# Designing a minibinder against bacterial ribosomal protein bS6

Target, the small ribosomal subunit protein bS6: MANSKLYELVILFNPNAEEEKIDALMKRIHDLISKSSGELLKSDNWGKKRLAYTIDDLREAIYIYDEFRLPTSVVAEVDRILKISEIVIRHMIVKKPDVLQKAALSAEKEDNQSKEGETDSNEQVQ

Starting binder, 66 residues: MIIFSEETIRRELRRAVRAGETSPAIVFLYLLQQSKPPSDEAFEWLRANWDRILDIFEEVIREEAQ

Co-folded model of the target and the binder:
């Protein structure tokens, strides 16, 4: 297994930004994910939404949500691209909890959960 | 400065998980809305403390699955 983890990214764009520029930045991010052995799982445009607080005199932003798998070492590059982008007001990249990382494998357990090799008190009807 | 107590974080996370919301990003935005007031300071606090918040999140998910 590579060092890949599941992440979520929310980008808050200046609501006055041109759609073409937003699309170009998102393509740049998605291409980076793909070429870095990652996988884009979901990309949703949530549209224009009210901000929780005023940012740079703006009261709303265009929200885009991505879910992806990516090596942790590459996440910093995604963060850097977003930090320097003029049309990005705020962004957040958050790792999914470890319990959700494992659940992505399917219903059938790949790991043998019996603790073979340990003689613990897991006896009798349990 | 502490924007949220651990008790407040756990309570809000429990509410979210019970409502079926386990997306960390959506939870982040929700917590920001619940801050008093929402602000850049609250945003950066959540960012800076997210590893700890993730630990609590995982605990709550496990609790609610039982």
């Amino acid at each position: 297994m590579a060092n890949s983890k599941l992440y979520e990214l929310v980008i808050l764009f200046n609501p006055n930004a041109e759609e073409e520029k937003i699309d170009a930045l998102m393509k740049r991010i998605h291409d980076l994910i793909s070429k870095s052995s990652g996988e884009l799982l979901k990309s949703d445009n949530w549209g224009k939404k009210r901000l929780a607080y005023t940012i740079d005199d703006l009261r709303e932003a265009i929200y885009i949500y991505d879910e992806f798998r990516l090596p942790t070492s590459v996440v910093a590059e995604v963060d850097r691209i977003l930090k320097i982008s003029e049309i990005v007001i705020r962004h957040m990249i958050v790792k999914k909890p470890d319990v959700l990382q494992k659940a992505a494998l399917s219903a059938e357990k790949e790991d043998n959960q019996s603790k073979e090799g340990e003689t613990d008190s897991n006896e009798q009807v349990q | 400065m502490i924007i949220f107590s651990e008790e407040t974080i756990r309570r809000e996370l429990r509410r979210a998980v019970r409502a079926g919301e386990t997306s960390p990003a959506i939870v982040f935005l929700y917590l920001l809305q619940q801050s008093k007031p929402p602000s850049d300071e609250a945003f950066e606090w959540l960012r800076a403390n997210w590893d700890r918040i993730l630990d609590i999140f995982e605990e709550v998910i496990r609790e609610e699955a039982q």

The site spanned a sheet surface on the target, including Glu8, Val10, Trp46, Arg90 and Met92. Beside it lay the target's Ala52–Tyr53 loop and a stretch leading through Pro97 into the helix bearing Val99 and Leu100. The binder faced these with its second and third helices and adjoining loops.

Nothing was measured in a laboratory: all structures and outcomes were computed. Each variant was compared with the template, the best design so far, which changed only when a variant surpassed it.

## 1. Pro38Ile + Ser39Met + Phe43Val

Binder loop residue Pro38 rested against target Ala52 and Tyr53, Ser39 grazed that tyrosine, and Phe43 in helix 3 met target Arg90. Predicted affinity fell sharply. No reliable pose emerged, perhaps because the loop lost its rigid proline while the helix lost a broad aromatic surface.

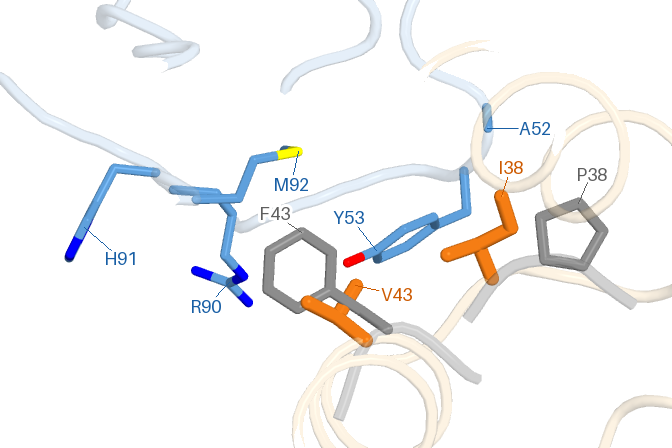
Pro38Ile and Phe43Val near target Ala52, Tyr53 and Arg90, overlaid on the template's pose, with old side chains gray, new ones orange and target residues blue. Throughout, dashed lines are the polar contacts of just the one model drawn; the text goes by what most predictions agree on, which may be fewer bonds.

## 2. Ala25Ile + Phe28Lys

In binder helix 2, Ala25 lay against target Glu8 and Tyr65, making a backbone hydrogen bond to the glutamate. Phe28 covered target Met92. The modelled interaction became much weaker, and the binder's placement was uncertain. Isoleucine may have been too bulky where the backbone approached so closely.

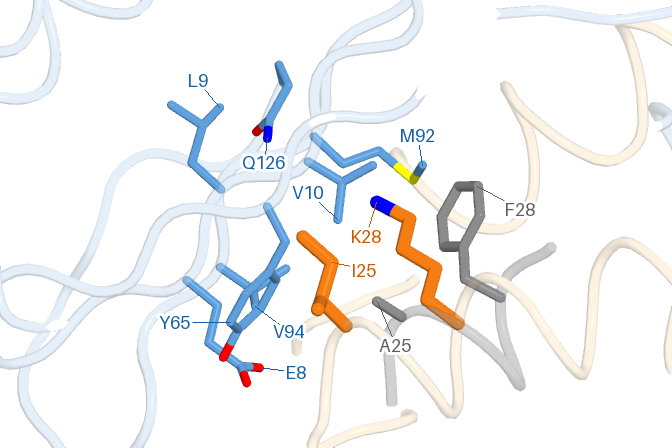
Ala25Ile and Phe28Lys near target Glu8, Tyr65 and Met92.

## 3. Arg47His + Trp50Ile + Leu54Asp

Along binder helix 3, Arg47 brushed target Asp79 and His91, Trp50 contacted target Val94, and Leu54 met target Lys95 and Pro97. Predicted affinity dropped steeply, with no dependable pose. Shrinking one hydrophobic side chain and charging another probably spoiled this nonpolar face.

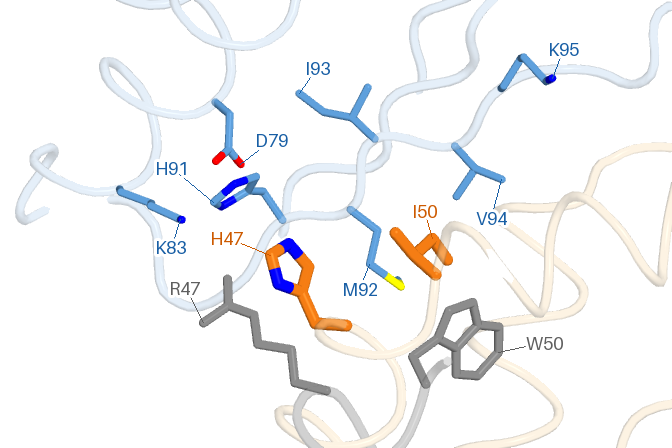
Arg47His and Trp50Ile near target Asp79, His91 and Val94.

## 4. Ala25Lys + Ser39Pro

Binder Ala25 sat close to target Glu8, while Ser39 only skimmed target Tyr53. The modelled interaction weakened greatly, and no clear pose was found. Lysine could in principle pair with glutamate, but it may have lacked room here. Proline could also have distorted the loop.

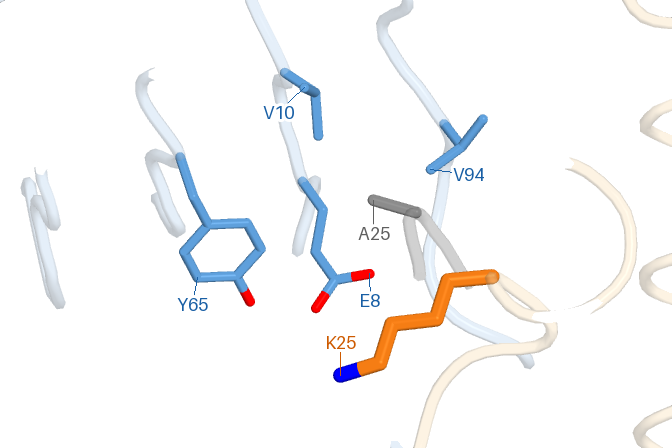
Ala25Lys near target Glu8, Val10 and Tyr65, overlaid on the template's pose.

## 5. Leu32Tyr + Glu58Gln

Leu32 in binder helix 2 leaned on target Ala52 and Tyr53. Glu58 in helix 3 hydrogen-bonded to the backbone of target Val99 and lay against the like-charged target Asp98. Predicted affinity fell, and the pose became unreliable. Any relief of charge repulsion was apparently outweighed, possibly by a poorly fitting tyrosine.

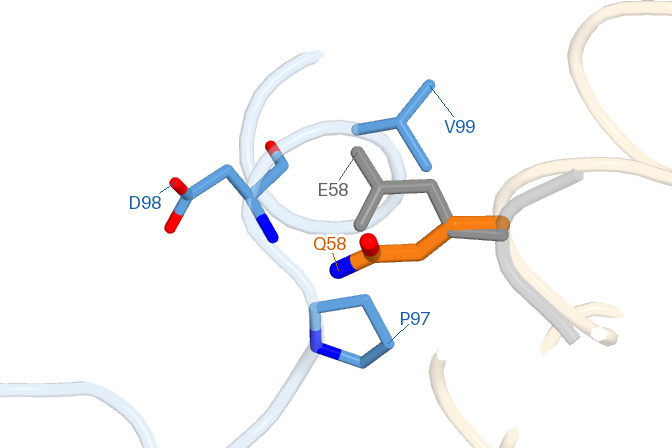
Glu58Gln near target Pro97, Asp98 and Val99.

## 6. Thr22Tyr + Ile61Val + Ala65Leu

Binder loop residue Thr22 touched target Leu100. In helix 3, Ile61 met target Val99 and Leu100, while Ala65 had no consistent partner. Predicted affinity rose sharply, and this variant became the template.

Tyr22 reached target Ala103 and Ala104, Leu65 also met Ala103, and Val61 kept its predecessor's partners. Binder Pro24 and Phe57 shifted from target Pro97 to Leu100, while Phe43 left target Arg90. Alanines leave a helix surface open to larger side chains, so broader nonpolar coverage probably helped, although no substitution was tested alone.

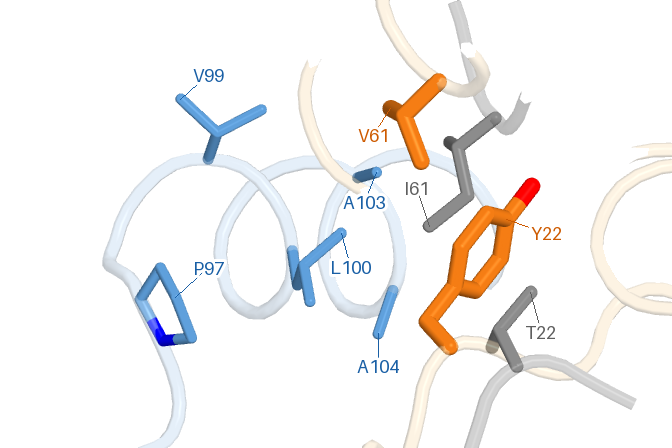
Ile61Val and Thr22Tyr near target Val99, Leu100, Ala103 and Ala104.

## 7. Ile26Leu + Glu58Pro + Leu65Ile

In the new template, binder Ile26 contacted target Trp46, Glu58 rested on target Pro97, and Leu65 met target Ala103. The modelled interaction was far weaker and yielded no trustworthy pose. Proline lacks the amide hydrogen that a helix needs, so it may have disrupted helix 3.

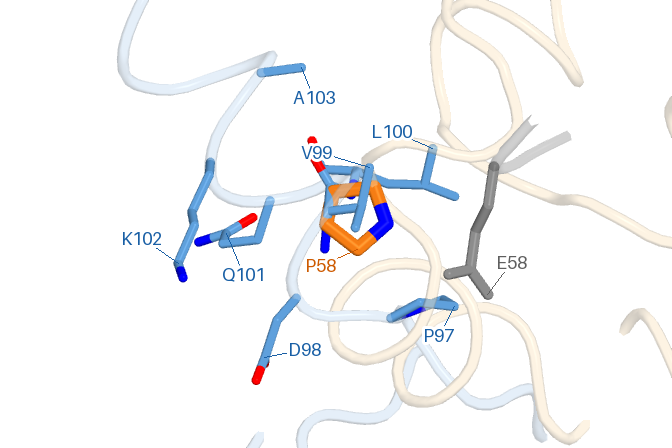
Glu58Pro near target Pro97, Val99 and Leu100, overlaid on the template's pose.

## 8. Leu29Ile + Leu54Met + Glu58Arg

Leu29 in binder helix 2 nestled among target Val10, Trp46 and Met92, while Leu54 and Glu58 both touched target Pro97. Predicted affinity fell heavily, leaving the pose unresolved. Isoleucine branches nearer the backbone than leucine and may have fitted this patch badly, though the charge reversal could also have mattered.

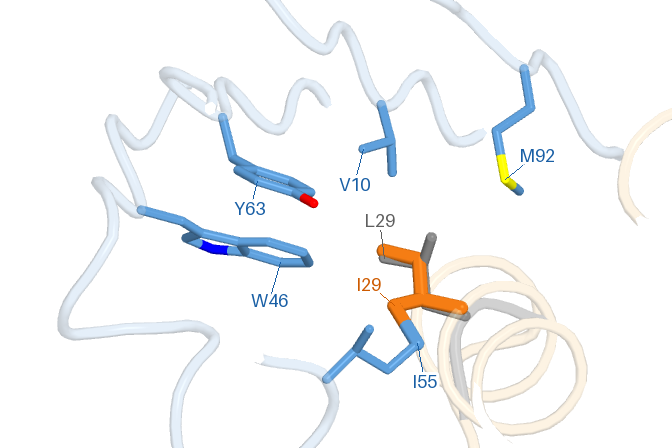
Leu29Ile near target Val10, Trp46 and Met92.

## 9. Leu29Val + Ser39Arg

Binder Leu29 bridged target Val10, Trp46 and Met92, and Ser39 lightly touched target Tyr53. The modelled interaction weakened markedly.

Val29 contacted target Trp46 and Tyr63 but missed Val10 and Met92, and Arg39 found no stable partner. Binder Pro38 came off the target loop, despite a new salt bridge between binder Glu44 and target Arg90. Valine was probably too short to span the hydrophobic patch.

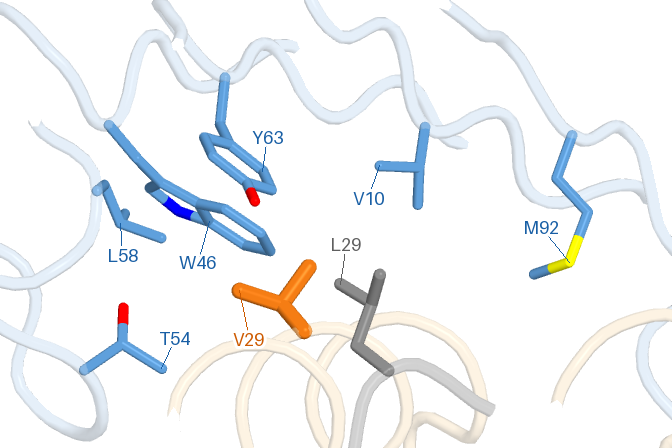
Leu29Val near target Val10, Trp46, Tyr63 and Met92.

## 10. Leu54Asn + Glu58Gln + Leu65Phe

Binder Leu54 and Glu58 flanked target Pro97, and Leu65 lay on target Ala103. A large fall in predicted affinity followed, without a credible pose. Asparagine would cover the proline ring poorly, but the earlier methionine variant suggested that hydrophobicity alone might not suffice either.

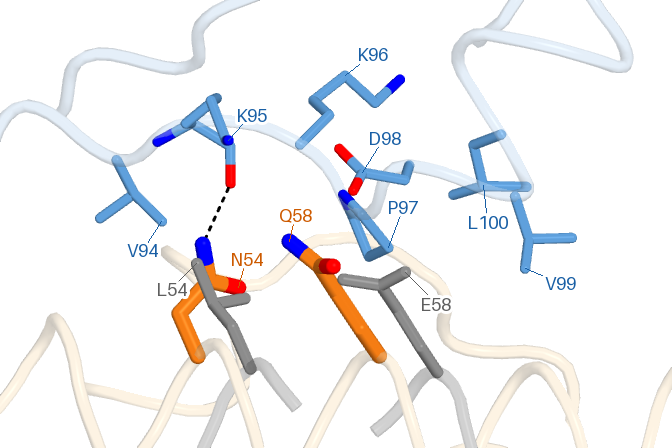
Glu58Gln and Leu54Asn near target Lys95, Pro97 and Val99.

## 11. Ile26Val + Ser39Gly + Arg62Glu

Binder Ile26 lay against target Trp46, while Ser39 and Arg62 made glancing contact with target Tyr53 and Val99, respectively. The modelled interaction became much weaker. All three replacements kept those partners, and Gly39 also grazed target Thr54, so the contacts did not explain the loss.

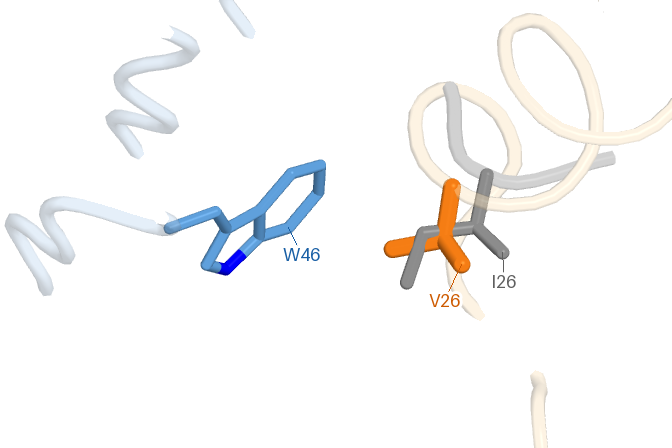
Ile26Val beside target Trp46.

## 12. Phe28Lys + Ala48Arg

Binder Phe28 covered target Met92, whereas Ala48 in helix 3 had no regular contact. Predicted affinity rose, and the variant became the template.

Lys28 still lay against Met92, presumably through its hydrocarbon stem. Arg48 remained unengaged, and binder Phe43 regained target Arg90. The cause of the gain was unclear, but tolerance of Lys28 here pointed toward Ala25Ile as the problem in variant 2.

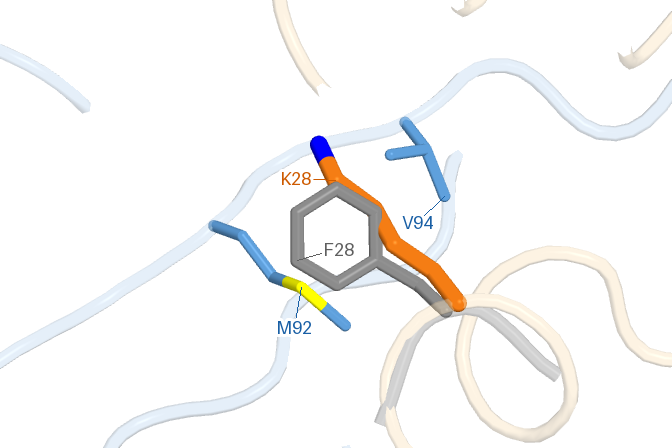
Phe28Lys near target Met92 and Val94.

## 13. Ser23Arg + Ser39Asn

Ser23, in the loop before binder helix 2, hydrogen-bonded to target Glu8, and Ser39 brushed target Tyr53. The modelled interaction got weaker.

Arg23 lost that bond and lay near the positively charged target Lys42, while Asn39 behaved much like serine. Binder Leu29 also left target Trp46. Exchanging a short hydrogen bond for charge repulsion was the likely cost.

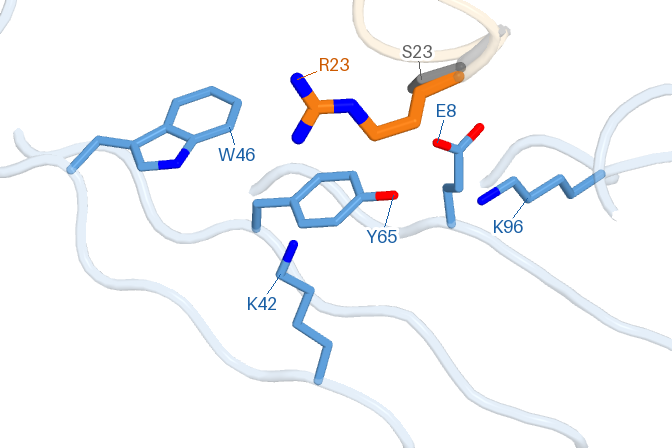
Ser23Arg near target Glu8 and Lys42.

## 14. Ala16Tyr + Ala25Ile + Gln33Asp

Ala16 in binder helix 1 had no lasting target contact. In helix 2, Ala25 bonded through its backbone to target Glu8, and Gln33 skimmed target Ala52. Predicted affinity plunged, and the binder could not be placed reliably. This again suggested crowding at position 25.

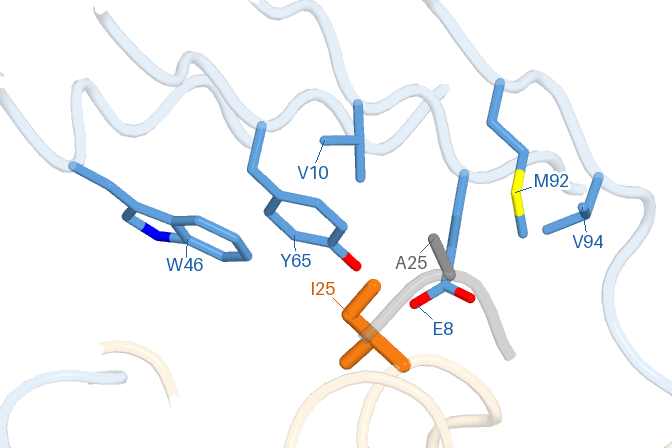
Ala25Ile near target Glu8, Val10 and Tyr65.

## 15. Ala25Val + Asp40Pro + Trp50Ser

Binder Ala25 adjoined target Glu8, and Trp50 now only grazed target Val94. Asp40 in helix 3 made a hydrogen bond to target Tyr53 and a salt bridge to target Arg90. The modelled interaction weakened severely.

Val25 kept the backbone bond and added target Val10 and Val94, but binder Leu29 lost target Met92. Ser50 still grazed Val94. Pro40 touched Tyr53 but could make neither polar bond, which probably contributed to the decline.

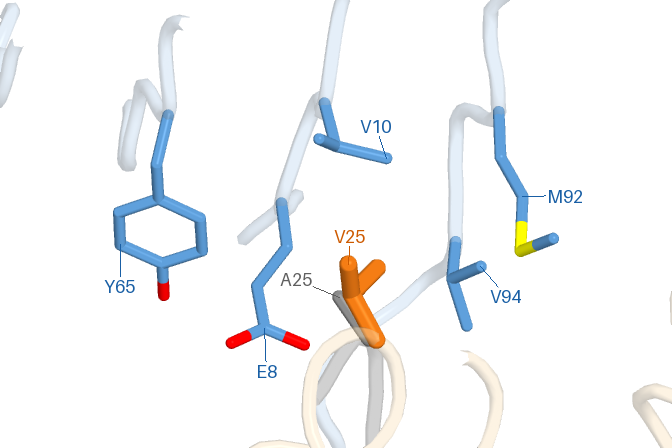
Ala25Val near target Glu8, Val10 and Val94.

## 16. Glu7Arg + Leu46Val + Glu58Val

Binder Glu7 in helix 1 and Leu46 in helix 3 had no persistent target partners, while Glu58 touched target Pro97. Predicted affinity fell a long way.

Arg7 and Val46 stayed out of contact, and Val58 reached target Pro97, Val99 and Leu100. However, binder Leu32 left the target loop, and Asp40 lost its bond to target Tyr53. Tighter packing at one end may have unseated the other.

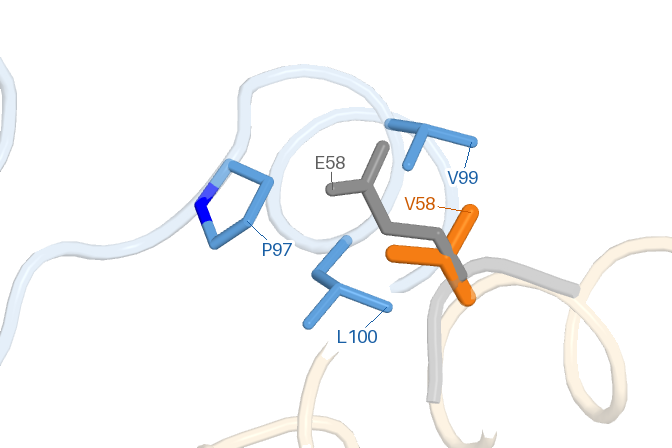
Glu58Val near target Pro97, Val99 and Leu100.

## 17. Gln33Asp + Pro38Ile + Glu58Val

Binder Gln33 grazed target Ala52, Pro38 rested on target Ala52 and Tyr53, and Glu58 met target Pro97. The modelled interaction became far weaker.

Val58 again added target Val99 and Leu100, and Asp33 settled against Ala52. But Ile38 made no sustained contact, binder Leu32 lost Ala52, and binder Asp40 lost Tyr53. Both Val58 variants thus loosened the hold on the target loop, which apparently mattered more than their added packing.

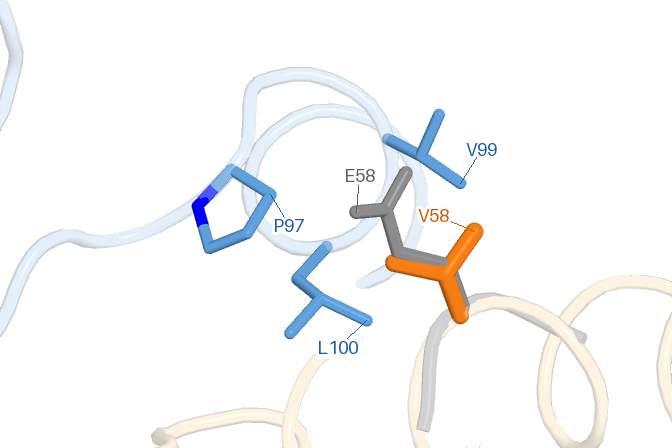
Glu58Val beside target Pro97, Val99 and Leu100.

## 18. Tyr22Arg + Leu54Glu + Phe57Gln

Binder Tyr22 covered target Ala103 and Ala104, Leu54 met target Pro97, and Phe57 in helix 3 lay on target Leu100. Predicted affinity dropped greatly, with no convincing pose. These nonpolar partners presumably offered little to charged or polar replacements.

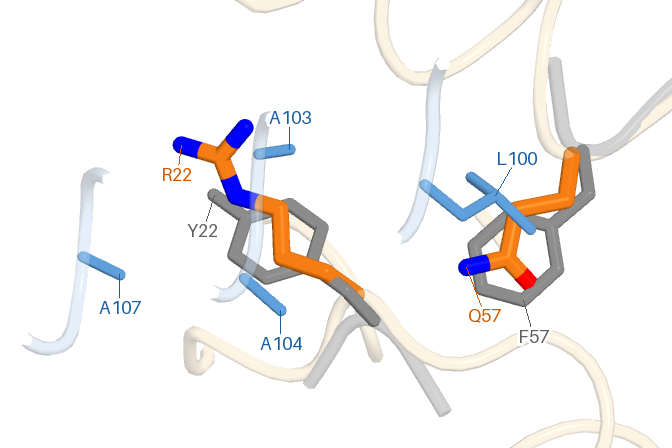
Tyr22Arg and Phe57Gln near target Leu100, Ala103 and Ala104, overlaid on the template's pose.

## 19. Ser23Lys + Leu29Tyr

Binder Ser23 hydrogen-bonded to target Glu8, and Leu29 sat among target Val10, Trp46 and Met92. The modelled interaction got much weaker, and the pose was indeterminate. Lysine may have repeated arginine's difficulty at position 23, while tyrosine probably exceeded the space that leucine filled.

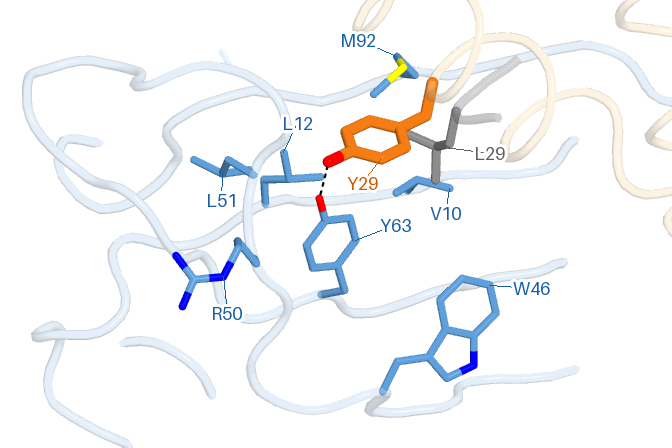
Leu29Tyr near target Val10, Trp46 and Met92.

## The final design and what the target wants

Variant 12 was the best overall, carrying Thr22Tyr + Phe28Lys + Ala48Arg + Ile61Val + Ala65Leu. Its predicted affinity was far above the starting design's, and its interface was modelled with confidence.

Final sequence: MIIFSEETIRRELRRAVRAGEYSPAIVKLYLLQQSKPPSDEAFEWLRRNWDRILDIFEEVVREELQ

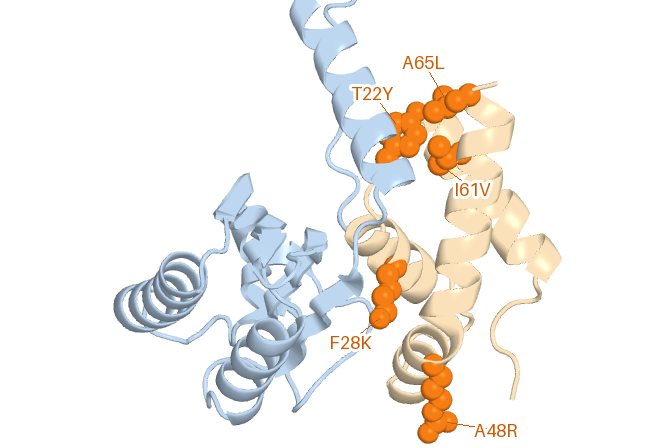
The final complex, with the target pale blue, the binder pale orange and side chains that differ from the start as orange spheres.

Because substitutions were always combined, preferences at single positions remain inferences. On the target sheet, the predictions favor small binder residues beside Glu8: serine at 23 for its hydrogen bond and alanine at 25 for close backbone approach. They favor binder Ile26 against target Trp46, and Leu29 spanning target Val10, Trp46 and Met92. Position 28 can cover target Met92 without being aromatic.

At the target's Ala52–Tyr53 loop, the favored binder residues are Leu32, Pro38 and Asp40, whose carboxylate links target Tyr53 and Arg90, with Phe43 alongside. Around target Pro97 and the following helix, nonpolar coverage by binder Tyr22, Pro24, Leu54, Phe57 and Val61 is favored, with Glu58 retained. Leu65 arrived with the largest gain, but its contact with target Ala103 did not persist in the final model.

The predictions argue against long cationic side chains at binder position 23, bulk at 25, reshaping Leu29, proline within helix 3, and polar replacements at 54 and 57. They also disfavor extra packing near the target helix when it comes at the expense of the Tyr53 loop.